# A minibinder against a bacterial VapC toxin

The surface covered by this binder lay on a VapC family toxin from a bacterial type II toxin-antitoxin system. It comprised a proline-rich loop and the neighbouring helices, and presented both nonpolar and charged side chains.

Target sequence: MSLGLLLESHAALWRIAAPDRLSGPARRALAEPRTRLHVSVVTAWELEMKAARGKLPLPPTLWGRMVEAGITFLPVSMAHALLAARLPLHHRDPIDRMIVAQAMTEGLTLVTKDPAAVAYGLPVLW

Starting sequence of the 83-residue minibinder: PPDPNSPRSRRFRRRVAAAERELRRKLGPEGDRFIRRVVAFALRSVDRISDAVLARIERVVATVPPEELQDRLFELDVRIYQD

The predicted pose of the binder on its target:
Amino acid sequence: MSLGLLLESHAALWRIAAPDRLSGPARRALAEPRTRLHVSVVTAWELEMKAARGKLPLPPTLWGRMVEAGITFLPVSMAHALLAARLPLHHRDPIDRMIVAQAMTEGLTLVTKDPAAVAYGLPVLW
Amino acid sequence: PPDPNSPRSRRFRRRVAAAERELRRKLGPEGDRFIRRVVAFALRSVDRISDAVLARIERVVATVPPEELQDRLFELDVRIYQD
């Protein structure tokens, strides 16, 4: 089974718009042709909310660019929601909790700079 | 927060207005929603956008082809503000 990655929201932005902000290991894993790349639909919700608040000038092409980069969008399941609700409070942000729960449920390695994610015991790449 | 009537704030707003006119010329009416977001962000961020950053925005608006403008301004924002 090839490596499967779930990019946290900042990592997804950096992959598209500022790849020099990614760590060396993250850049190498994202460049590997067999690596399966995922971004949560919760990230899409978060970024569109930032755009609506005037915090991000989101281009209409963003989601297409993610697809062109090989990214598959991961929908939220009931299993994701139930696990996210039960996670220990290492993260308080519901978006961060959902993304961790999705990575754990789907057996994906989480790509994130956030050191708090390590506390959940899932594979983390940075 | 900055004094909205200061000479710097007035100069900043004039530069933003000029950039907005150029964006509207290049993107046409289909760009209206994007332009409103970029302009609103700039006007709310007078203290956070240095003259050097505004100059970079102005260069992008002036030199980048219309079909790439929204992507380039997004990329610039991510480099500067999304940490």

All structures and binding effects described here were inferred by computation, not observed in experiments. Each variant was made from the best design so far, called the current lead, and compared with it.

## The binder's second and fourth helices

The mutation F74L replaced an aromatic ring in the binder's fourth helix with a smaller, branched side chain. The starting design could not be placed reliably on the target, so Phe74 had no assignable partners. The F74L variant was predicted to be a worse binder than the starting design. Its placement was also uncertain, leaving no contacts to explain the difference, and Phe74 was retained.

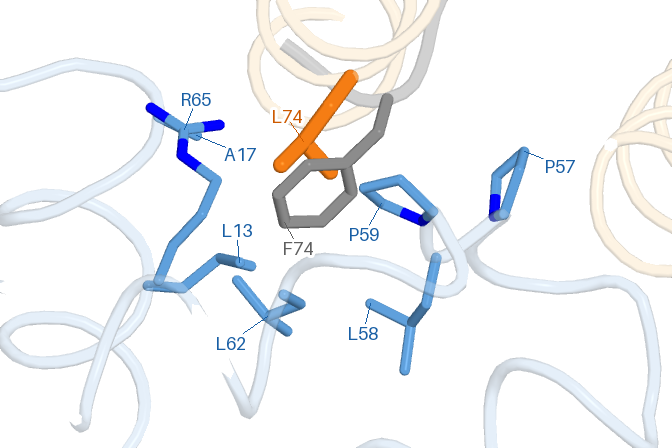
F74L is shown near the target's Leu13, Ala17, Pro57 to Pro59, Leu62 and Arg65, with the old side chain gray, the new one orange and target residues blue. Here and below, any dashes link polar atoms that lie close in one sampled model; the text goes by what most predictions agree on, which may be fewer bonds.

R37Q exchanged a positive side chain in the binder's second helix for a neutral amide. The partners of Arg37 were likewise unknown. Introducing R37Q greatly increased the predicted affinity, and this variant became the current lead. The complex now had a well-defined arrangement, in which Gln37 lay against the target's Ala51 and Pro57 and hydrogen-bonded to the backbone of its Leu58. An amide can satisfy an exposed backbone group without bringing a charge among nonpolar residues, which probably suited this site.

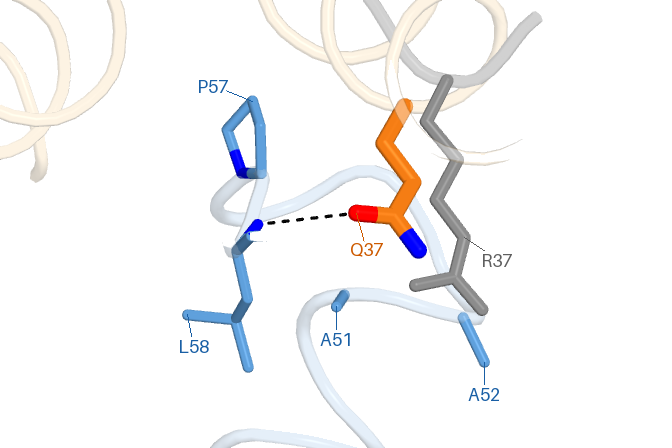
R37Q is shown with the target's Ala51, Ala52, Pro57 and Leu58.

V46E placed an acid in the second helix, where Val46 had made no persistent contact with the target. Once V46E was introduced, the design became a far tighter binder in the model, and the mutation was carried forward. Glu46 of the binder also stayed clear of the target. Elsewhere, the binder's Phe41 gained contact with the target's Leu56, while its Glu75 lost a salt bridge to the target's Arg65. These shifts did not readily explain so large a gain. The effect may have been indirect, since glutamate generally suits an exposed helical position better than valine.

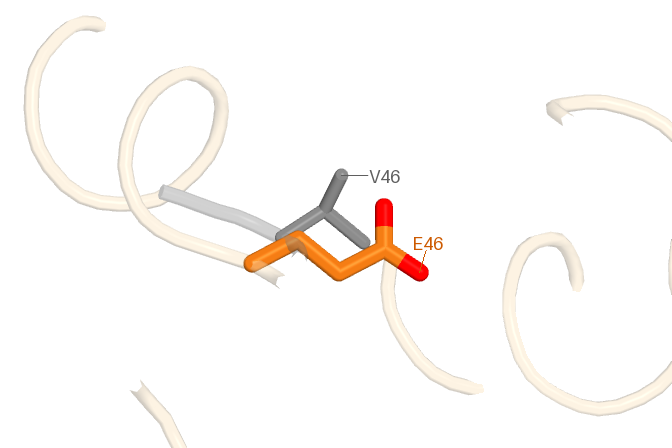
V46E is shown with no target residue close enough to be drawn.

D77A removed a carboxylate from the fourth helix, where Asp77 had rested against the target's Pro57. With D77A in place, the target was predicted to be engaged better, and the current lead became R37Q+V46E+D77A. Ala77 still touched Pro57, and the salt bridge between the binder's Glu75 and the target's Arg65 returned. A proline ring offers nothing to compensate a charge partly withdrawn from water, so a methyl group was plausibly the better neighbour. Alanine also favors helix formation.

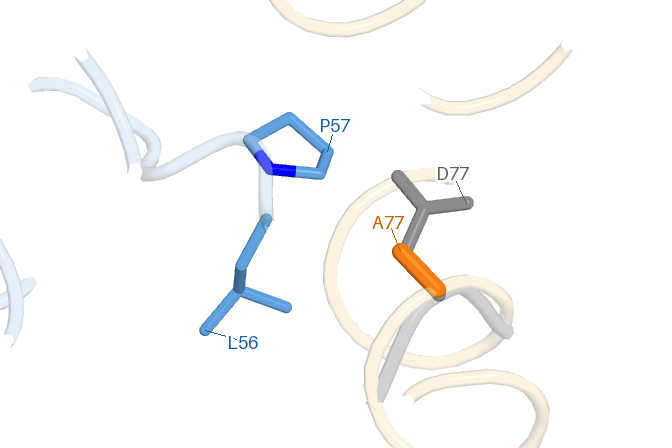
D77A is shown with the target's Leu56 and Pro57.

## Around the target's prolines and Arg65

F34Q put a polar side chain in place of the binder's Phe34, whose ring in the second helix had covered the target's Pro57, Leu58 and Pro59. This variant was predicted to bind less well than the current lead and was set aside. Gln34 touched only the target's Pro60. Aromatic rings stack well against prolines, and the flexible amide apparently could not replace that fit.

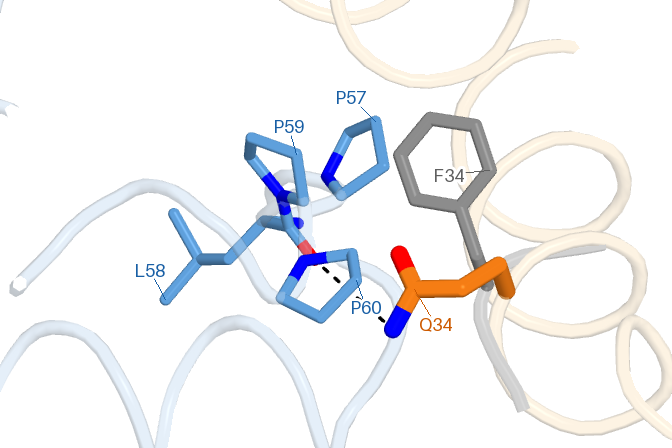
F34Q is shown with the target's Pro57, Leu58, Pro59 and Pro60.

D71F replaced an acid in the binder's fourth helix with an aromatic ring. Asp71 had formed a hydrogen bond to the target's Thr61 and a salt bridge to its Arg65. The mutation left the computed affinity about the same and was not adopted. Phe71 leaned on the target's Ile16 and Arg65, but the polar bonds were gone, as was the salt bridge from the binder's Glu75. New nonpolar contact may have offset those losses.

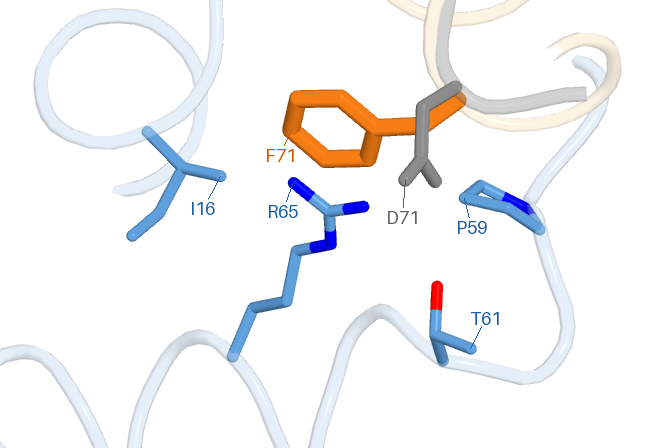
D71F is shown with the target's Ile16, Pro59, Thr61 and Arg65.

F74M substituted a flexible chain for the binder's Phe74, which in the current lead sat among the target's Leu13, Ala17, Leu58, Pro59 and Leu62. The design became a weaker binder in the prediction, so phenylalanine stayed. Met74 reached only Pro59 and Leu62. The binder's Phe41 also lost contact with the target's Leu56, and its Gln70 with the target's Pro60. Hydrophobicity alone seemed insufficient here, probably because a broad ring was needed to span the patch between helix and loop.

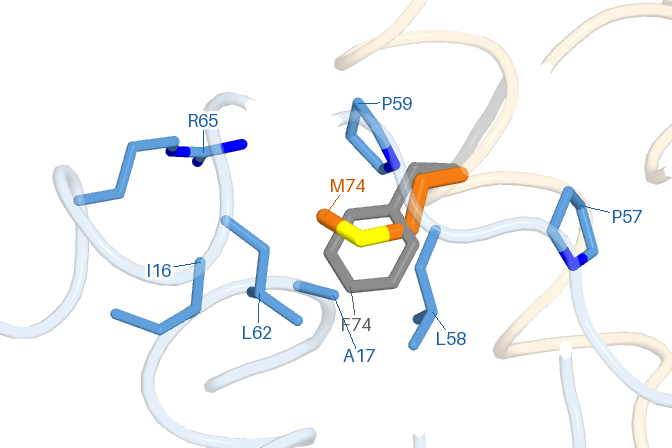
F74M is shown with the target's Ile16, Ala17, Pro57 to Pro59, Leu62 and Arg65.

D71N kept the shape of the binder's Asp71, the partner of the target's Thr61 and Arg65, but removed its charge. With D71N in place, the target was engaged about as well in the model, and the current lead stood. Asn71 hydrogen-bonded to both residues and lay along Arg65. Since an acid, an amide and an aromatic ring fared alike, the salt bridge at this position appeared dispensable.

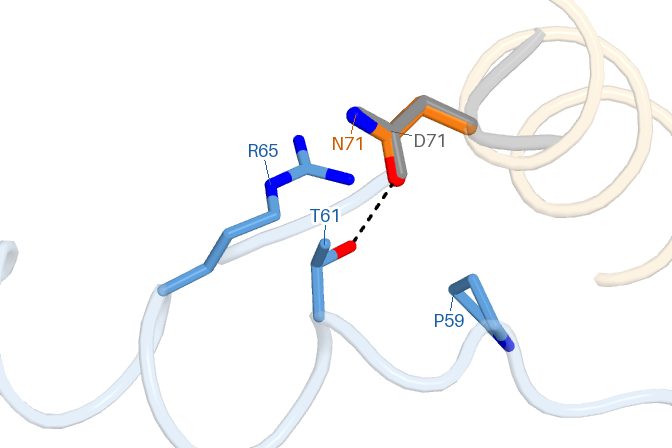
D71N is shown with the target's Pro59, Thr61 and Arg65.

## Along the target's loop from Gly54 to Pro59

R44D reversed a charge in the binder's second helix. Arg44 had touched the target's Gly54 and Lys55, bringing its positive charge close to that of the lysine. The R44D variant was predicted to be about as good a binder as the current lead and was not kept. Asp44 touched Lys55 and formed a salt bridge with it, and the binder's Tyr81 gained packing against the target's Lys50. Turning a repulsion into an attraction thus brought no clear benefit, perhaps because water screened these charges.

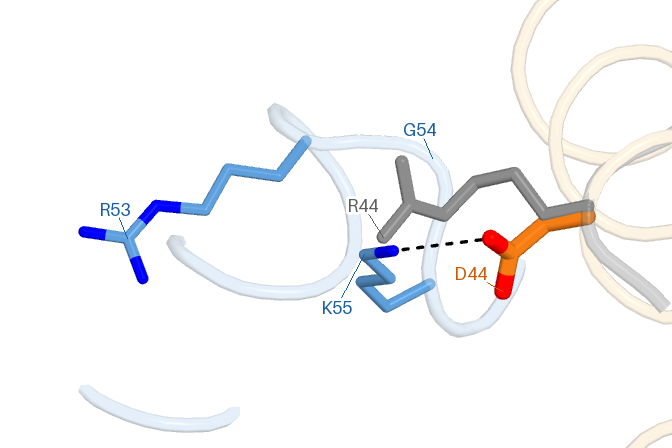
R44D is shown with the target's Arg53, Gly54 and Lys55.

V38A shortened the binder's Val38, another second-helix residue resting on the target's Pro57. Introducing V38A left the predicted affinity essentially unchanged, and valine was retained. Ala38 still reached the proline, suggesting that a small nonpolar group was enough.

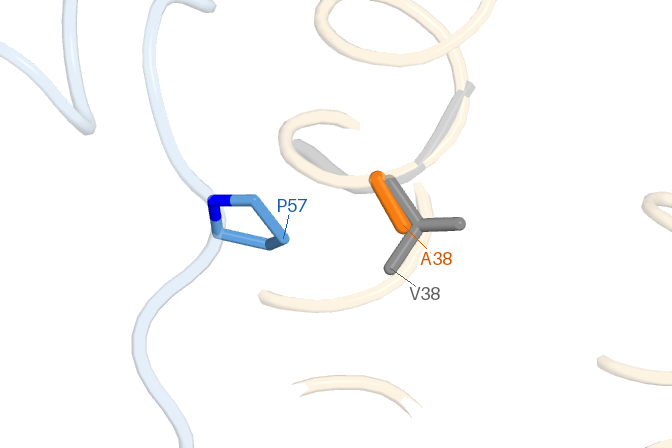
V38A is shown with the target's Pro57.

F34W enlarged the binder's ring that had covered the target's Pro57, Leu58 and Pro59. Once it was introduced, the binder was expected to hold the target more weakly, and the variant was dropped. Trp34 only grazed those same residues, as though the larger indole could not settle against them. Together with F34Q, this suggested that the site depended on the size and shape of the ring as well as its nonpolar character.

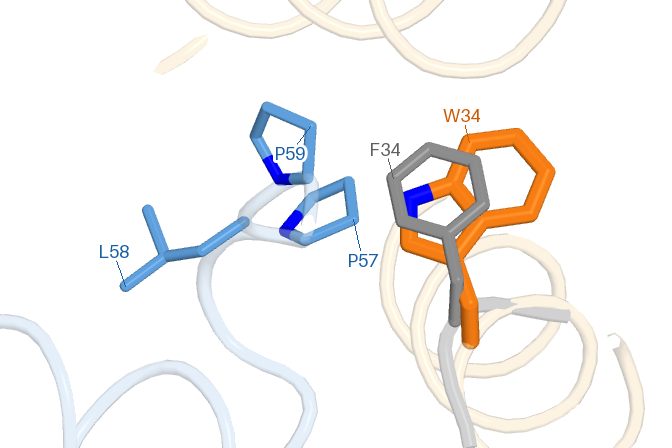
F34W is shown with the target's Pro57, Leu58 and Pro59.

R44A cut back to a methyl group the binder's arginine that had lain against the target's Gly54 and Lys55. Predicted engagement of the target stayed level with that of the current lead, which remained in place. Ala44 made no lasting contact with the target. Positive, negative and minimal side chains had now performed similarly, so this position probably contributed little.

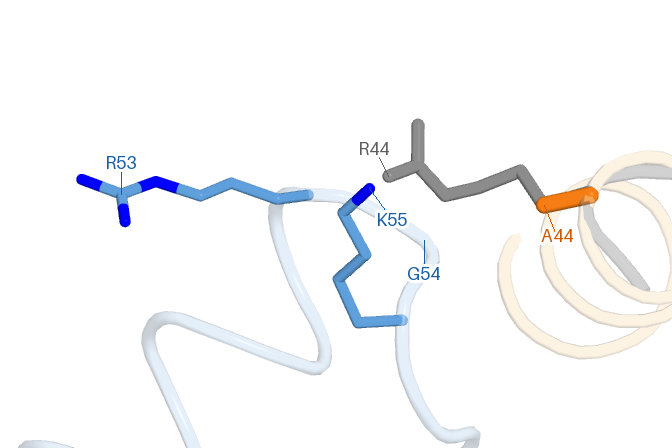
R44A is shown with the target's Arg53, Gly54 and Lys55.

## The helices flanking the target's loop

Q37K put a positive charge in place of the binder's Gln37, which had touched the target's Ala51 and Pro57 and bonded to the backbone of Leu58. This variant was predicted to be a far worse binder than the current lead and was rejected. Lys37 still met Ala51 and Pro57, but its hydrogen bond went to the backbone of the target's Ala52. The binder's Tyr81 gained packing on the target's Lys50, while its Arg44 left the target's Gly54. Both lysine and the original arginine had fared much worse than glutamine, suggesting that a long cation suited this site poorly.

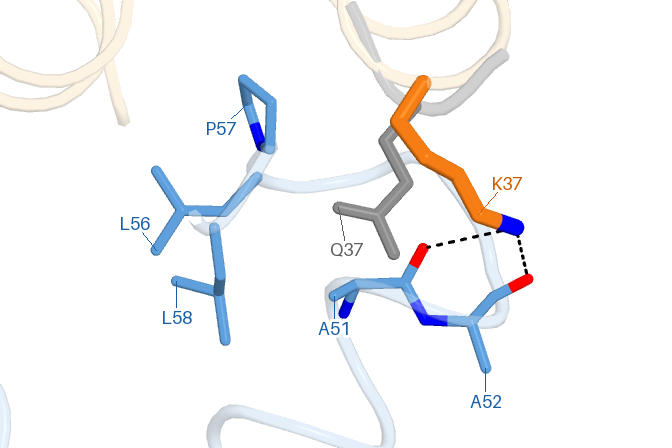
Q37K is shown with the target's Ala51, Ala52 and Leu56 to Leu58.

Q37W replaced the same glutamine, with its bond to the target's Leu58 backbone, by a bulky, neutral indole. The mutation decreased the computed affinity, and Gln37 was kept. Trp37 packed against the target's Ala51, Pro57 and Leu58 and hydrogen-bonded to the backbone of Ala51. Neither added packing nor a different backbone partner seemed to make up for losing the bond to Leu58.

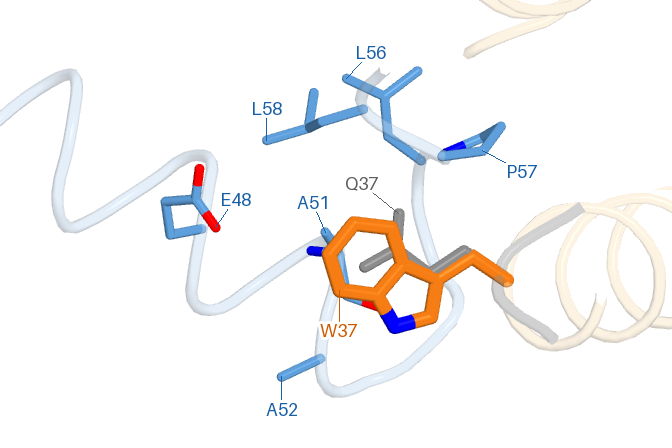
Q37W is shown with the target's Glu48, Ala51, Ala52 and Leu56 to Leu58.

R33K exchanged one positive side chain for another in the binder's second helix, where Arg33 had formed a salt bridge with the target's Glu48. The design was predicted to be neither an appreciably tighter nor a weaker binder, and arginine stayed. Lys33 had no stable partner on the target, so the bridge had probably been worth little.

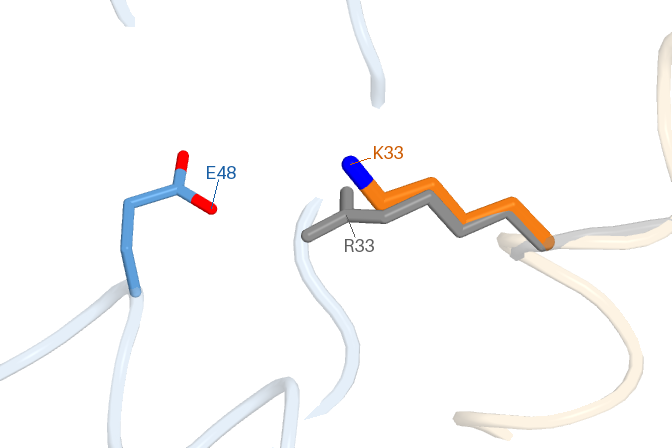
R33K is shown with the target's Glu48.

F74L was then made in the current lead, where the binder's Phe74 had defined partners in the target's Leu13, Ala17, Leu58, Pro59 and Leu62. With F74L in place, the target was engaged less well in the prediction, and the mutation was discarded. Leu74 kept only Ala17 and Pro59. The binder's Gln70 also lost contact with the target's Pro60, and its Glu75 lost the salt bridge to the target's Arg65. Like methionine, leucine apparently covered too little of the patch.

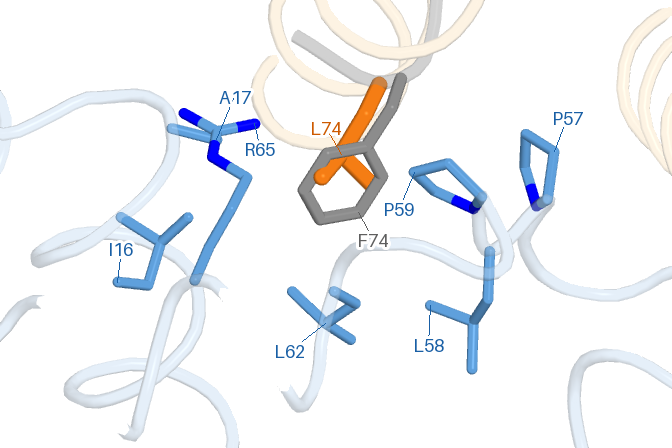
F74L is shown with the target's Ile16, Ala17, Pro57 to Pro59, Leu62 and Arg65.

## The interface as a whole

The best design was R37Q+V46E+D77A, which had a confidently modelled interface and was predicted to bind far better than the starting design.

Final sequence: PPDPNSPRSRRFRRRVAAAERELRRKLGPEGDRFIRQVVAFALRSEDRISDAVLARIERVVATVPPEELQDRLFELAVRIYQD

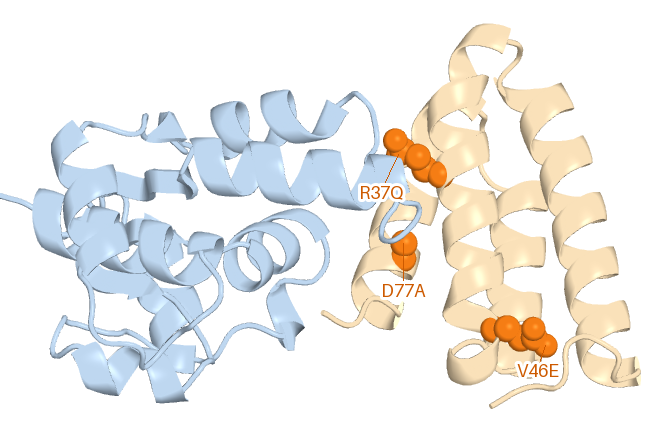
The whole final complex is shown with the target pale blue, the binder pale orange and the side chains that differ from the start as orange spheres.

The predictions favored a binder that enclosed the target's loop around Pro57 with closely fitting, uncharged side chains. They favored phenylalanine at binder position 74, spanning the patch from the target's Leu13 to its Leu62, and at position 34, over the loop's prolines. Position 37 did best with glutamine bonded to the target's Leu58 backbone, and position 77 preferred alanine to aspartate. Glutamate was strongly favored over valine at binder position 46, for reasons the contacts left unclear. The binder's Phe41, Val78, Arg79, Tyr81 and Asp83 also touched the target, but their importance was untested.

Binder positions 33, 38, 44 and 71 tolerated the substitutions tried, and making or breaking salt bridges at 33, 44 and 71 had little computed effect. The predictions argued against leucine or methionine at binder position 74, glutamine or tryptophan at 34, and tryptophan or, above all, a positive charge at 37.